Researcher: The target is an HTH IS408-type domain-containing protein from a Clostridiales bacterium.

Target sequence: MSKVKEILRLKFDAGLSLRDIAASCNCGKSTVDDVLRRAQNAKISWPCDLNDKELLSLIYPPAEVRKVAAEPDLNYIFSEMKRKHVTLMLLWEEYKRDNPDGLMYTQFCERYRSFKKTNQISCILNIKPESQCR

Starting binder: QSRRELLKKAQKEFVRQFVLKSKNGPHARQLAAMARSSLKDGDYAYTAFAYRRLYLHYKHHGDKEAAEGARYMRDLFLLAAQ

Predicted complex (target, then binder):
Amino acid sequence: MSKVKEILRLKFDAGLSLRDIAASCNCGKSTVDDVLRRAQNAKISWPCDLNDKELLSLIYPPAEVRKVAAEPDLNYIFSEMKRKHVTLMLLWEEYKRDNPDGLMYTQFCERYRSFKKTNQISCILNIKPESQCR
Amino acid sequence: QSRRELLKKAQKEFVRQFVLKSKNGPHARQLAAMARSSLKDGDYAYTAFAYRRLYLHYKHHGDKEAAEGARYMRDLFLLAAQ
């Protein structure tokens, strides 16, 4: 039984204050306040049909659900860019097809440019990167 | 080599039927050029990979005939790569 579900029950079924909920659940008042605020932001209604794992995922969403765009496979892109006829526009469209919520083209190109700089063997060469992605 | 020349003929026919008539031609032409280049180099595995990408392209755009043609070409080059 998750403590999150008990906090919500005590708030909405029993109408207890934050202090009384904290005492009953043997946790800090700030923990109770945080759970209630997150539940409001997730628009969770009570009574709730969610199981404990589903509820916990809404209250404490994983990092990738927190709007982190899907990371491009930069090693694959770097390898493909060495081949004739390959452009970042093609690779981005294939990436975007598979990741509709992924990076926009400008962001994708910037991520590749940053990777290319980091992947260089020596910073002393200071080879000027091409402004268009090839 | 007789097999490579037959594969080149098959590729030319695929391009004529599906690539030159495609509404979304720039990407299809680009992938077809990649397939042509890799076939010229004798890299059948990469040629099959290029046709897999053509298949996904046509499937995404709802062109079922071109997608099936690209899948056939992919399978042809997968066999050639063995």
């Amino acid at each position: 039984m998750s403590k999150v579900k008990e906090i919500l029950r005590l708030k909405f079924d029993a109408g207890l204050s934050l202090r009384d909920i904290a005492a009953s659940c043997n946790c800090g008042k700030s923990t109770v306040d945080d759970v209630l605020r997150r539940a409001q932001n997730a628009k969770i209604s009570w009574p709730c049909d969610l199981n404990d794992k589903e509820l916990l995922s809404l209250i404490y969403p994983p990092a990738e659900v927190r709007k982190v765009a899907a990371e491009p496979d930069l090693n694959y892109i770097f390898s493909e860019m060495k081949r004739k006829h390959v452009t970042l526009m093609l690779l981005w469209e294939e990436y975007k097809r598979d990741n509709p919520d992924g990076l926009m083209y400008t962001q994708f190109c910037e991520r590749y440019r940053s990777f290319k700089k980091t992947n260089q063997i020596s910073c002393i060469l200071n080879i000027k990167p091409e402004s268009q992605c090839r | 080599q007789s097999r490579r020349e037959l594969l080149k003929k098959a590729q030319k026919e695929f391009v004529r039927q599906f690539v030159l008539k495609s509404k979304n031609g720039p990407h299809a032409r680009q992938l077809a050029a990649m397939a042509r280049s890799s076939l010229k180099d004798g890299d059948y595995a990469y040629t099959a990979f290029a046709y897999r990408r053509l298949y996904l392209h046509y499937k995404h755009h709802g062109d079922k005939e071109a997608a099936e043609g690209a899948r056939y070409m992919r399978d042809l080059f997968l066999l050639a790569a063995q």

Modeller: Every structure and binding outcome here comes from prediction, and nothing has been measured.

Researcher: The binder's Asp43, in a loop, just grazes the target's Arg83. Is the Asp43Glu variant worth synthesizing for tighter binding?

Modeller: No, it is predicted to bind far worse than the starting design, with no reliable placement on the target. The charge is unchanged, so perhaps the extra methylene misplaces the carboxylate or unsettles the loop.

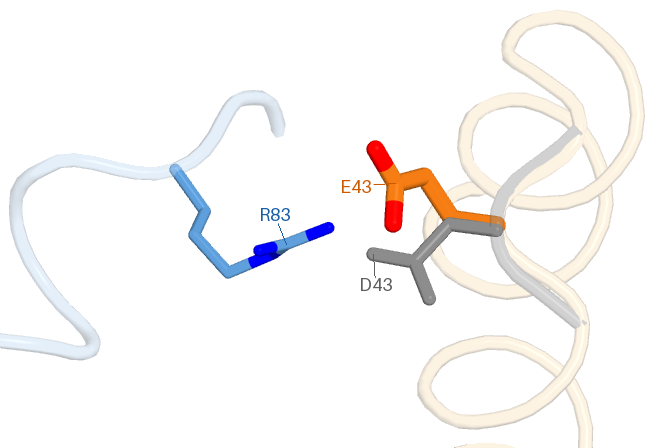
Asp43Glu overlaid on the earlier pose near Arg83, with the old side chain gray, the new one orange and target residues blue. The close-ups each come from a single predicted structure, whose polar contacts are dashed; only those that persist from model to model count as bonds in the text.

Researcher: Phe49, on the binder's third helix, rests against the target's Tyr76. Does Phe49Val help or hurt?

Modeller: It hurts badly in the prediction, and the complex becomes uncertain. Valine is short and branched, so it probably cannot replace the ring's contact with Tyr76.

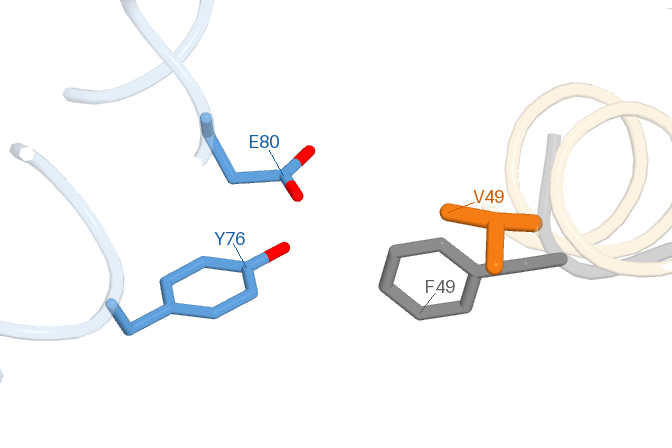
Phe49Val with the target's Tyr76 and Glu80.

Researcher: Phe49Tyr puts a different ring beside the target's Tyr76. Is that a worse binder than the running best?

Modeller: Yes, it is expected to be much worse, again without a dependable binding mode. The added hydroxyl may make the side chain too long for the space. We still have the starting design.

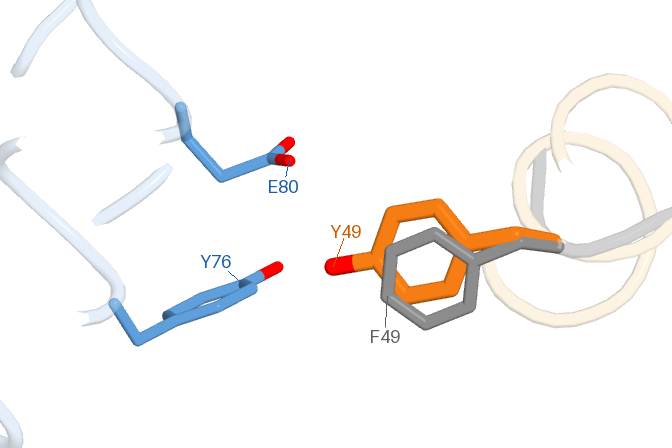
Phe49Tyr overlaid on the earlier pose, with the target's Tyr76 and Glu80.

Researcher: The binder's Tyr46, also on helix three, hydrogen-bonds to the target's Glu80 and lies against both Glu80 and Arg83. Would Tyr46Asn be worth making?

Modeller: No, predicted binding falls sharply and the binder's position is unresolved. Asparagine can donate a hydrogen bond, but it likely lacks the reach to do so here, and it offers little surface to Arg83.

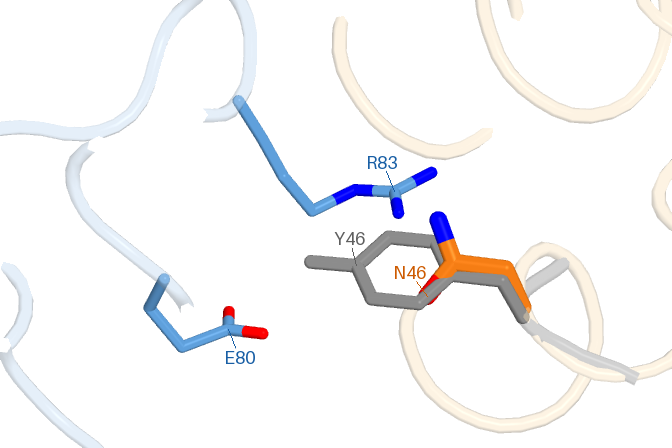
Tyr46Asn overlaid on the earlier pose, with the target's Glu80 and Arg83.

Researcher: The binder's Leu31, on helix two, touches the target's Leu90, and its Phe49 touches Tyr76. Do Leu31Tyr and Phe49His together help or hurt?

Modeller: They help predicted binding, and this variant becomes the running best. Tyr31 keeps the Leu90 contact and also reaches the target's Glu94, forming a hydrogen bond. His49 hydrogen-bonds to Tyr76. Both put a polar group within reach of a partner, which plausibly explains the gain, but neither can take the credit alone.

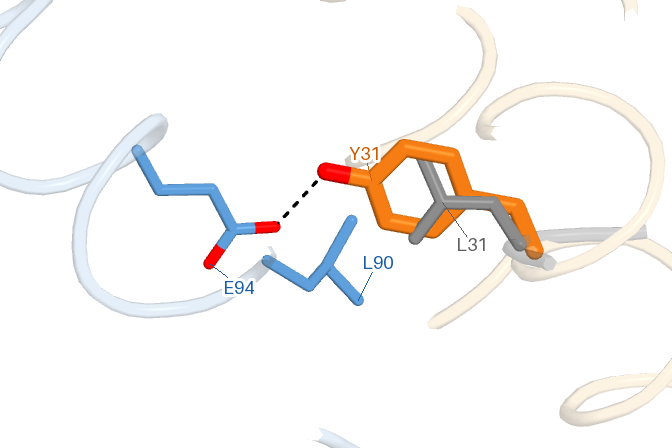
Leu31Tyr with the target's Leu90 and Glu94.

Researcher: In this design the binder's Asp43 forms a salt bridge with the target's Arg83. Is binding worse after Asp43Leu?

Modeller: Yes, far worse by prediction, with no trustworthy arrangement of the pair. Leucine cannot make a salt bridge. Since glutamate also fared poorly, the position seems to need aspartate's short shape as well as its charge.

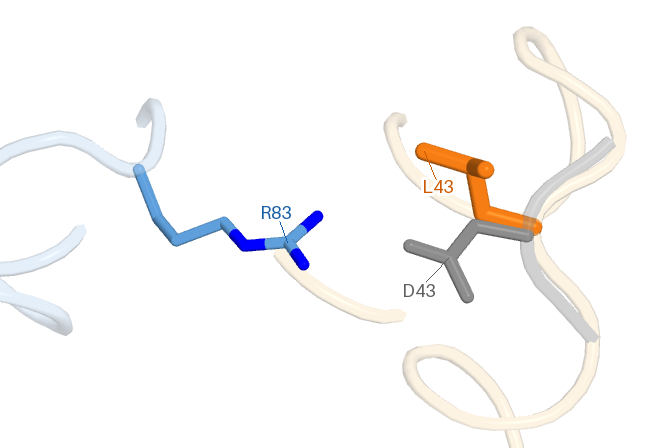
Asp43Leu overlaid on the earlier pose, with the target's Arg83.

Researcher: The binder's loop residue Asn24 has no lasting target contact. Its Gln30, on helix two, hydrogen-bonds to the target's His85 backbone and Thr87, and touches Leu90. Is Asn24Asp with Gln30His worth synthesizing?

Modeller: No, it probably binds much worse, and the prediction leaves its placement in doubt. Glutamine's flexible amide can donate and accept hydrogen bonds at once, in a geometry a histidine ring may not match. That makes Gln30His the likelier cause, though the two mutations are not separated.

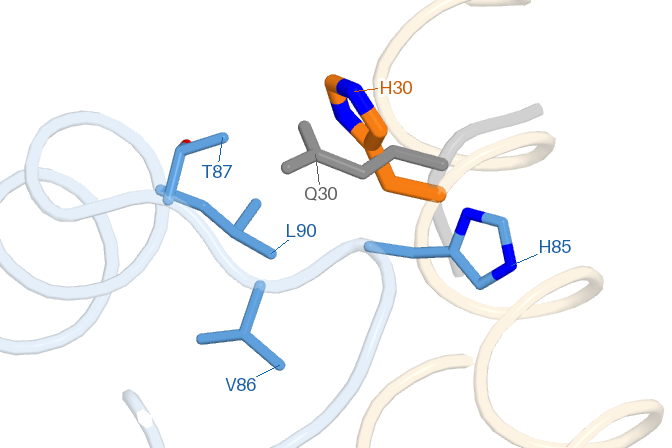
Gln30His with the target's His85, Val86, Thr87 and Leu90.

Researcher: On the same binder helix, Met34 nestles against the target's His85, Val86 and Leu90, while Ser38 only brushes Arg83. Do Met34Tyr and Ser38His help or hurt?

Modeller: They hurt predicted binding severely, and no convincing complex emerges. Methionine can bend to fit among several neighbours, whereas two rigid rings may crowd the target's loop. Either mutation could be responsible.

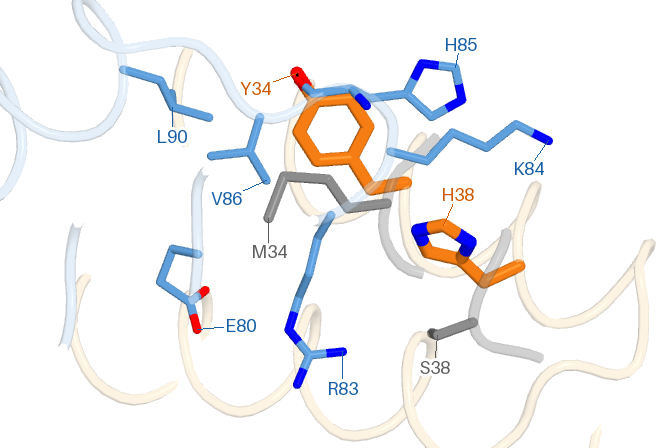
Met34Tyr and Ser38His with the target's Glu80, Arg83, Lys84, His85, Val86 and Leu90.

Researcher: The binder's His27, early in helix two, contacts the target's Leu90 and Glu93 and hydrogen-bonds to the latter. Does His27Met leave it a worse binder than the running best?

Modeller: No, it is predicted to bind better, and it becomes the new running best. Met27 touches both residues without the hydrogen bond, so that bond appears dispensable. A flexible side chain may settle against Leu90 more easily than the ring does.

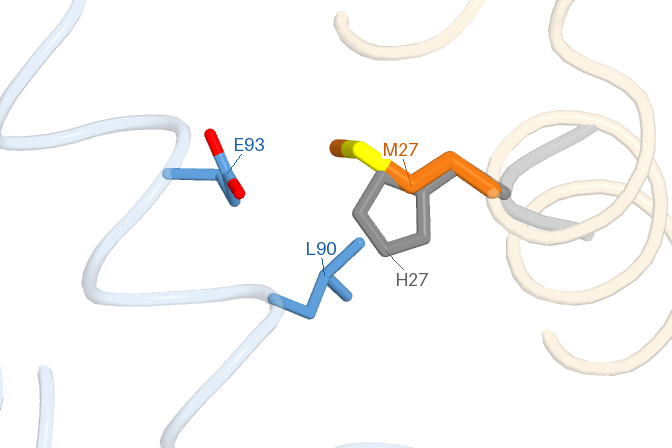
His27Met with the target's Leu90 and Glu93.

Researcher: Ser37, on the binder's second helix, makes glancing contact with the target's Lys84 and His85. Is Ser37Lys worth making?

Modeller: No, its expected binding is far weaker, and how it would sit is unclear. A long, positive side chain probably meets both crowding and repulsion beside a target loop that carries Arg83 and Lys84.

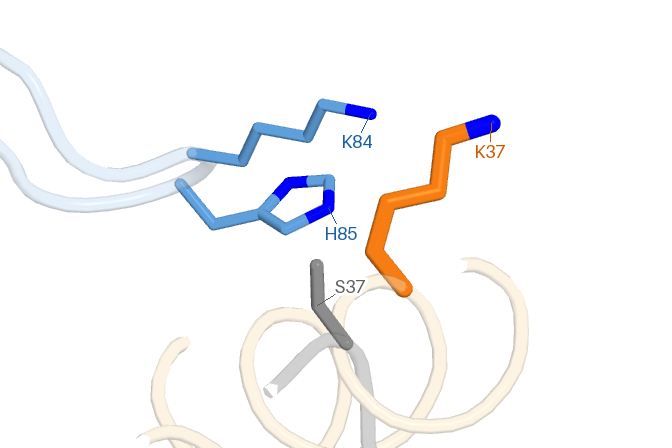
Ser37Lys with the target's Lys84 and His85.

Researcher: The binder's Asn24 still has no regular partner, and its Leu56, on helix three, now only skims the target's Arg97. Does Asn24Asp with Leu56Arg help or hurt?

Modeller: The pair hurts in the prediction, so the running best stands. Asp24 stays clear of the target, while Arg56 brushes the target's Arg97 and Asp98 without forming a salt bridge. Bringing two arginines together may be costly, but Asn24Asp appears in two weaker variants and cannot be ruled out.

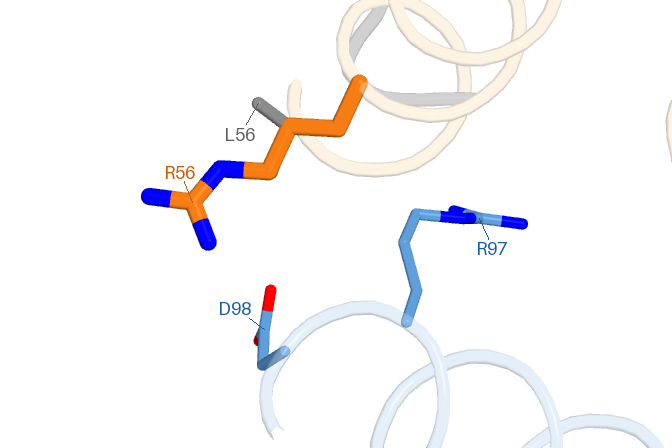
Leu56Arg with the target's Arg97 and Asp98.

Researcher: Pro26, at the start of the binder's second helix, makes no consistent contact with the target. Is the binder worse after Pro26Met?

Modeller: No, it is predicted to bind about the same. Met26 finds no partner either, which likely explains the indifference. The running best keeps its proline.

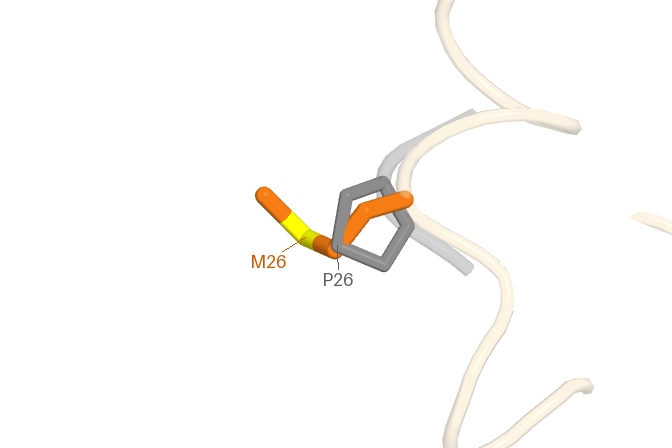
Pro26Met, with no target residue close enough to draw.

Researcher: The binder's Tyr46 retains its hydrogen bond to the target's Glu80 and its contacts with Glu80 and Arg83. Would you synthesize Tyr46Phe for tighter binding?

Modeller: No, computed binding drops steeply, and the docking becomes unreliable. Only the hydroxyl is removed, which points to the Glu80 hydrogen bond. Taken with the asparagine variant, this suggests the site needs a donor held at the end of a long side chain.

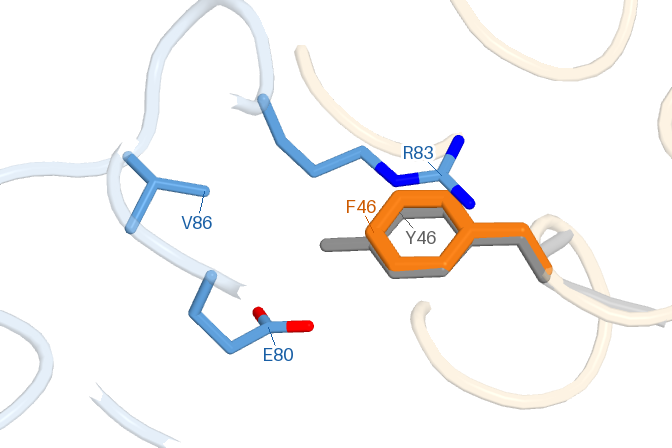
Tyr46Phe overlaid on the earlier pose, with the target's Glu80, Arg83 and Val86.

Researcher: Ala50, on the binder's third helix, has no persistent target contact. Does Ala50Val help or hurt?

Modeller: It helps predicted binding and joins the running best. Val50 makes no lasting contact either, so the interface contacts do not explain the gain. It might improve packing within the binder, but that is a guess.

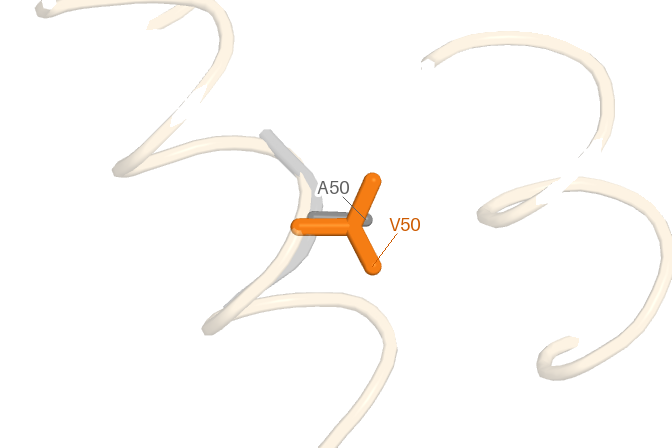
Ala50Val, with no target residue close enough to draw.

Researcher: The binder's His49 now both leans on the target's Tyr76 and hydrogen-bonds to it. Does His49Ala give a worse binder than the running best?

Modeller: Yes, it is expected to bind worse, so histidine stays. Ala49 loses touch with the target, and the binder's Met34 also loses its contact with the target's Leu90. His49 may therefore help seat the wider interface, beyond holding Tyr76.

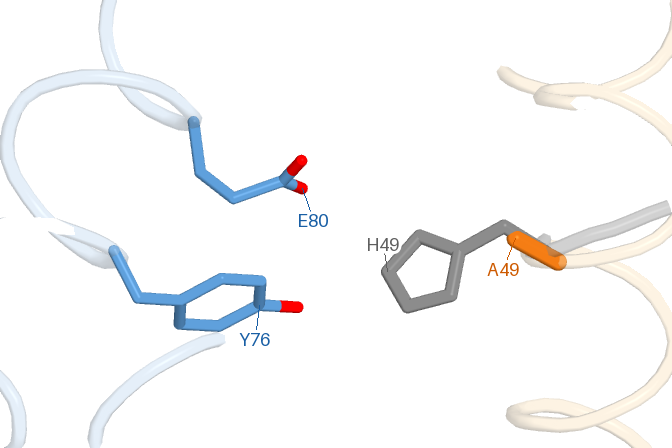
His49Ala with the target's Tyr76 and Glu80.

Researcher: The binder's Met27 lies across the target's Leu90 and Glu93. Is Met27Asn worth synthesizing?

Modeller: Probably not, as predicted binding looks unchanged, and Met27 stays. Asn27 touches Leu90 and hydrogen-bonds to Glu93, apparently trading some packing for a polar contact. The position evidently need not be hydrophobic.

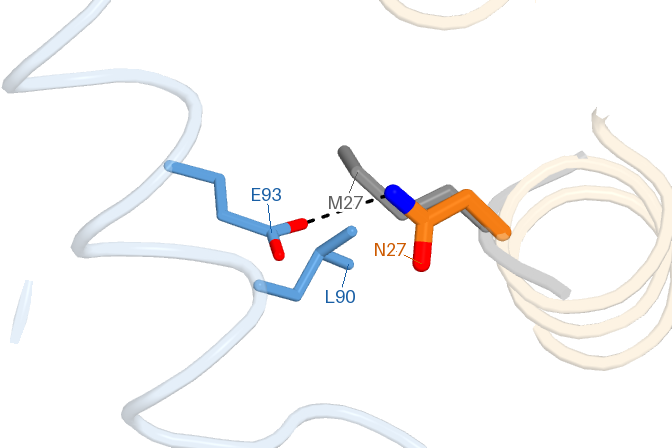
Met27Asn with the target's Leu90 and Glu93.

Researcher: Which design is best overall?

Modeller: The one carrying His27Met, Leu31Tyr, Phe49His and Ala50Val. It is predicted to bind far better than the starting design, with a confidently modelled interface.

Its sequence is: QSRRELLKKAQKEFVRQFVLKSKNGPMARQYAAMARSSLKDGDYAYTAHVYRRLYLHYKHHGDKEAAEGARYMRDLFLLAAQ

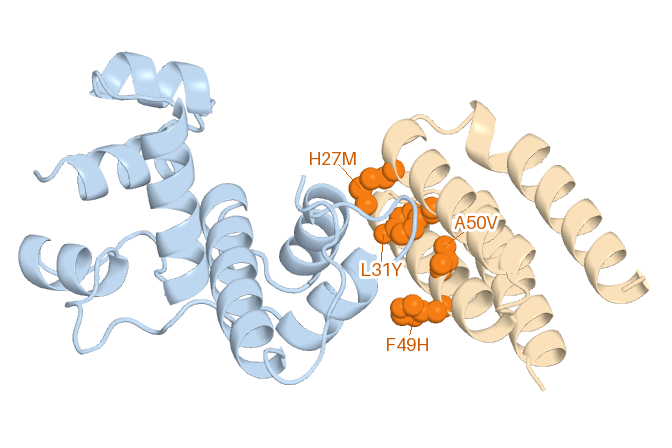
The final complex, with the target pale blue, the binder pale orange and side chains that differ from the start as orange spheres.

Researcher: What does this target want from a binder?

Modeller: The predictions favor nonpolar contact around the target's Leu90, bordered by precisely placed polar groups. On the binder's second helix, Met34 covers the target's His85, Val86 and Leu90, while Gln30 hydrogen-bonds to the His85 backbone and Thr87. Tyr31 spans Leu90 and Glu94, and binder position 27 takes methionine or asparagine.

Further along the binder, the predictions favor a short acid, Asp43, for the target's Arg83, the hydroxyl of Tyr46 for Glu80, and a compact polar ring, His49, for Tyr76. Valine is preferred to alanine at position 50, for unclear reasons. The binder's Arg53 forms salt bridges with the target's Glu80 and Glu94, and its Ala33 and His60 touch His85 and Arg97 respectively, though none of these three is varied.

The predictions argue against replacing the binder's Asp43 or Tyr46, even conservatively, against valine, alanine or tyrosine at position 49, and against lysine at 37. Rings at binder positions 30, 34 and 38, aspartate at 24 and arginine at 56 also look unfavorable, though that evidence comes only from paired mutations.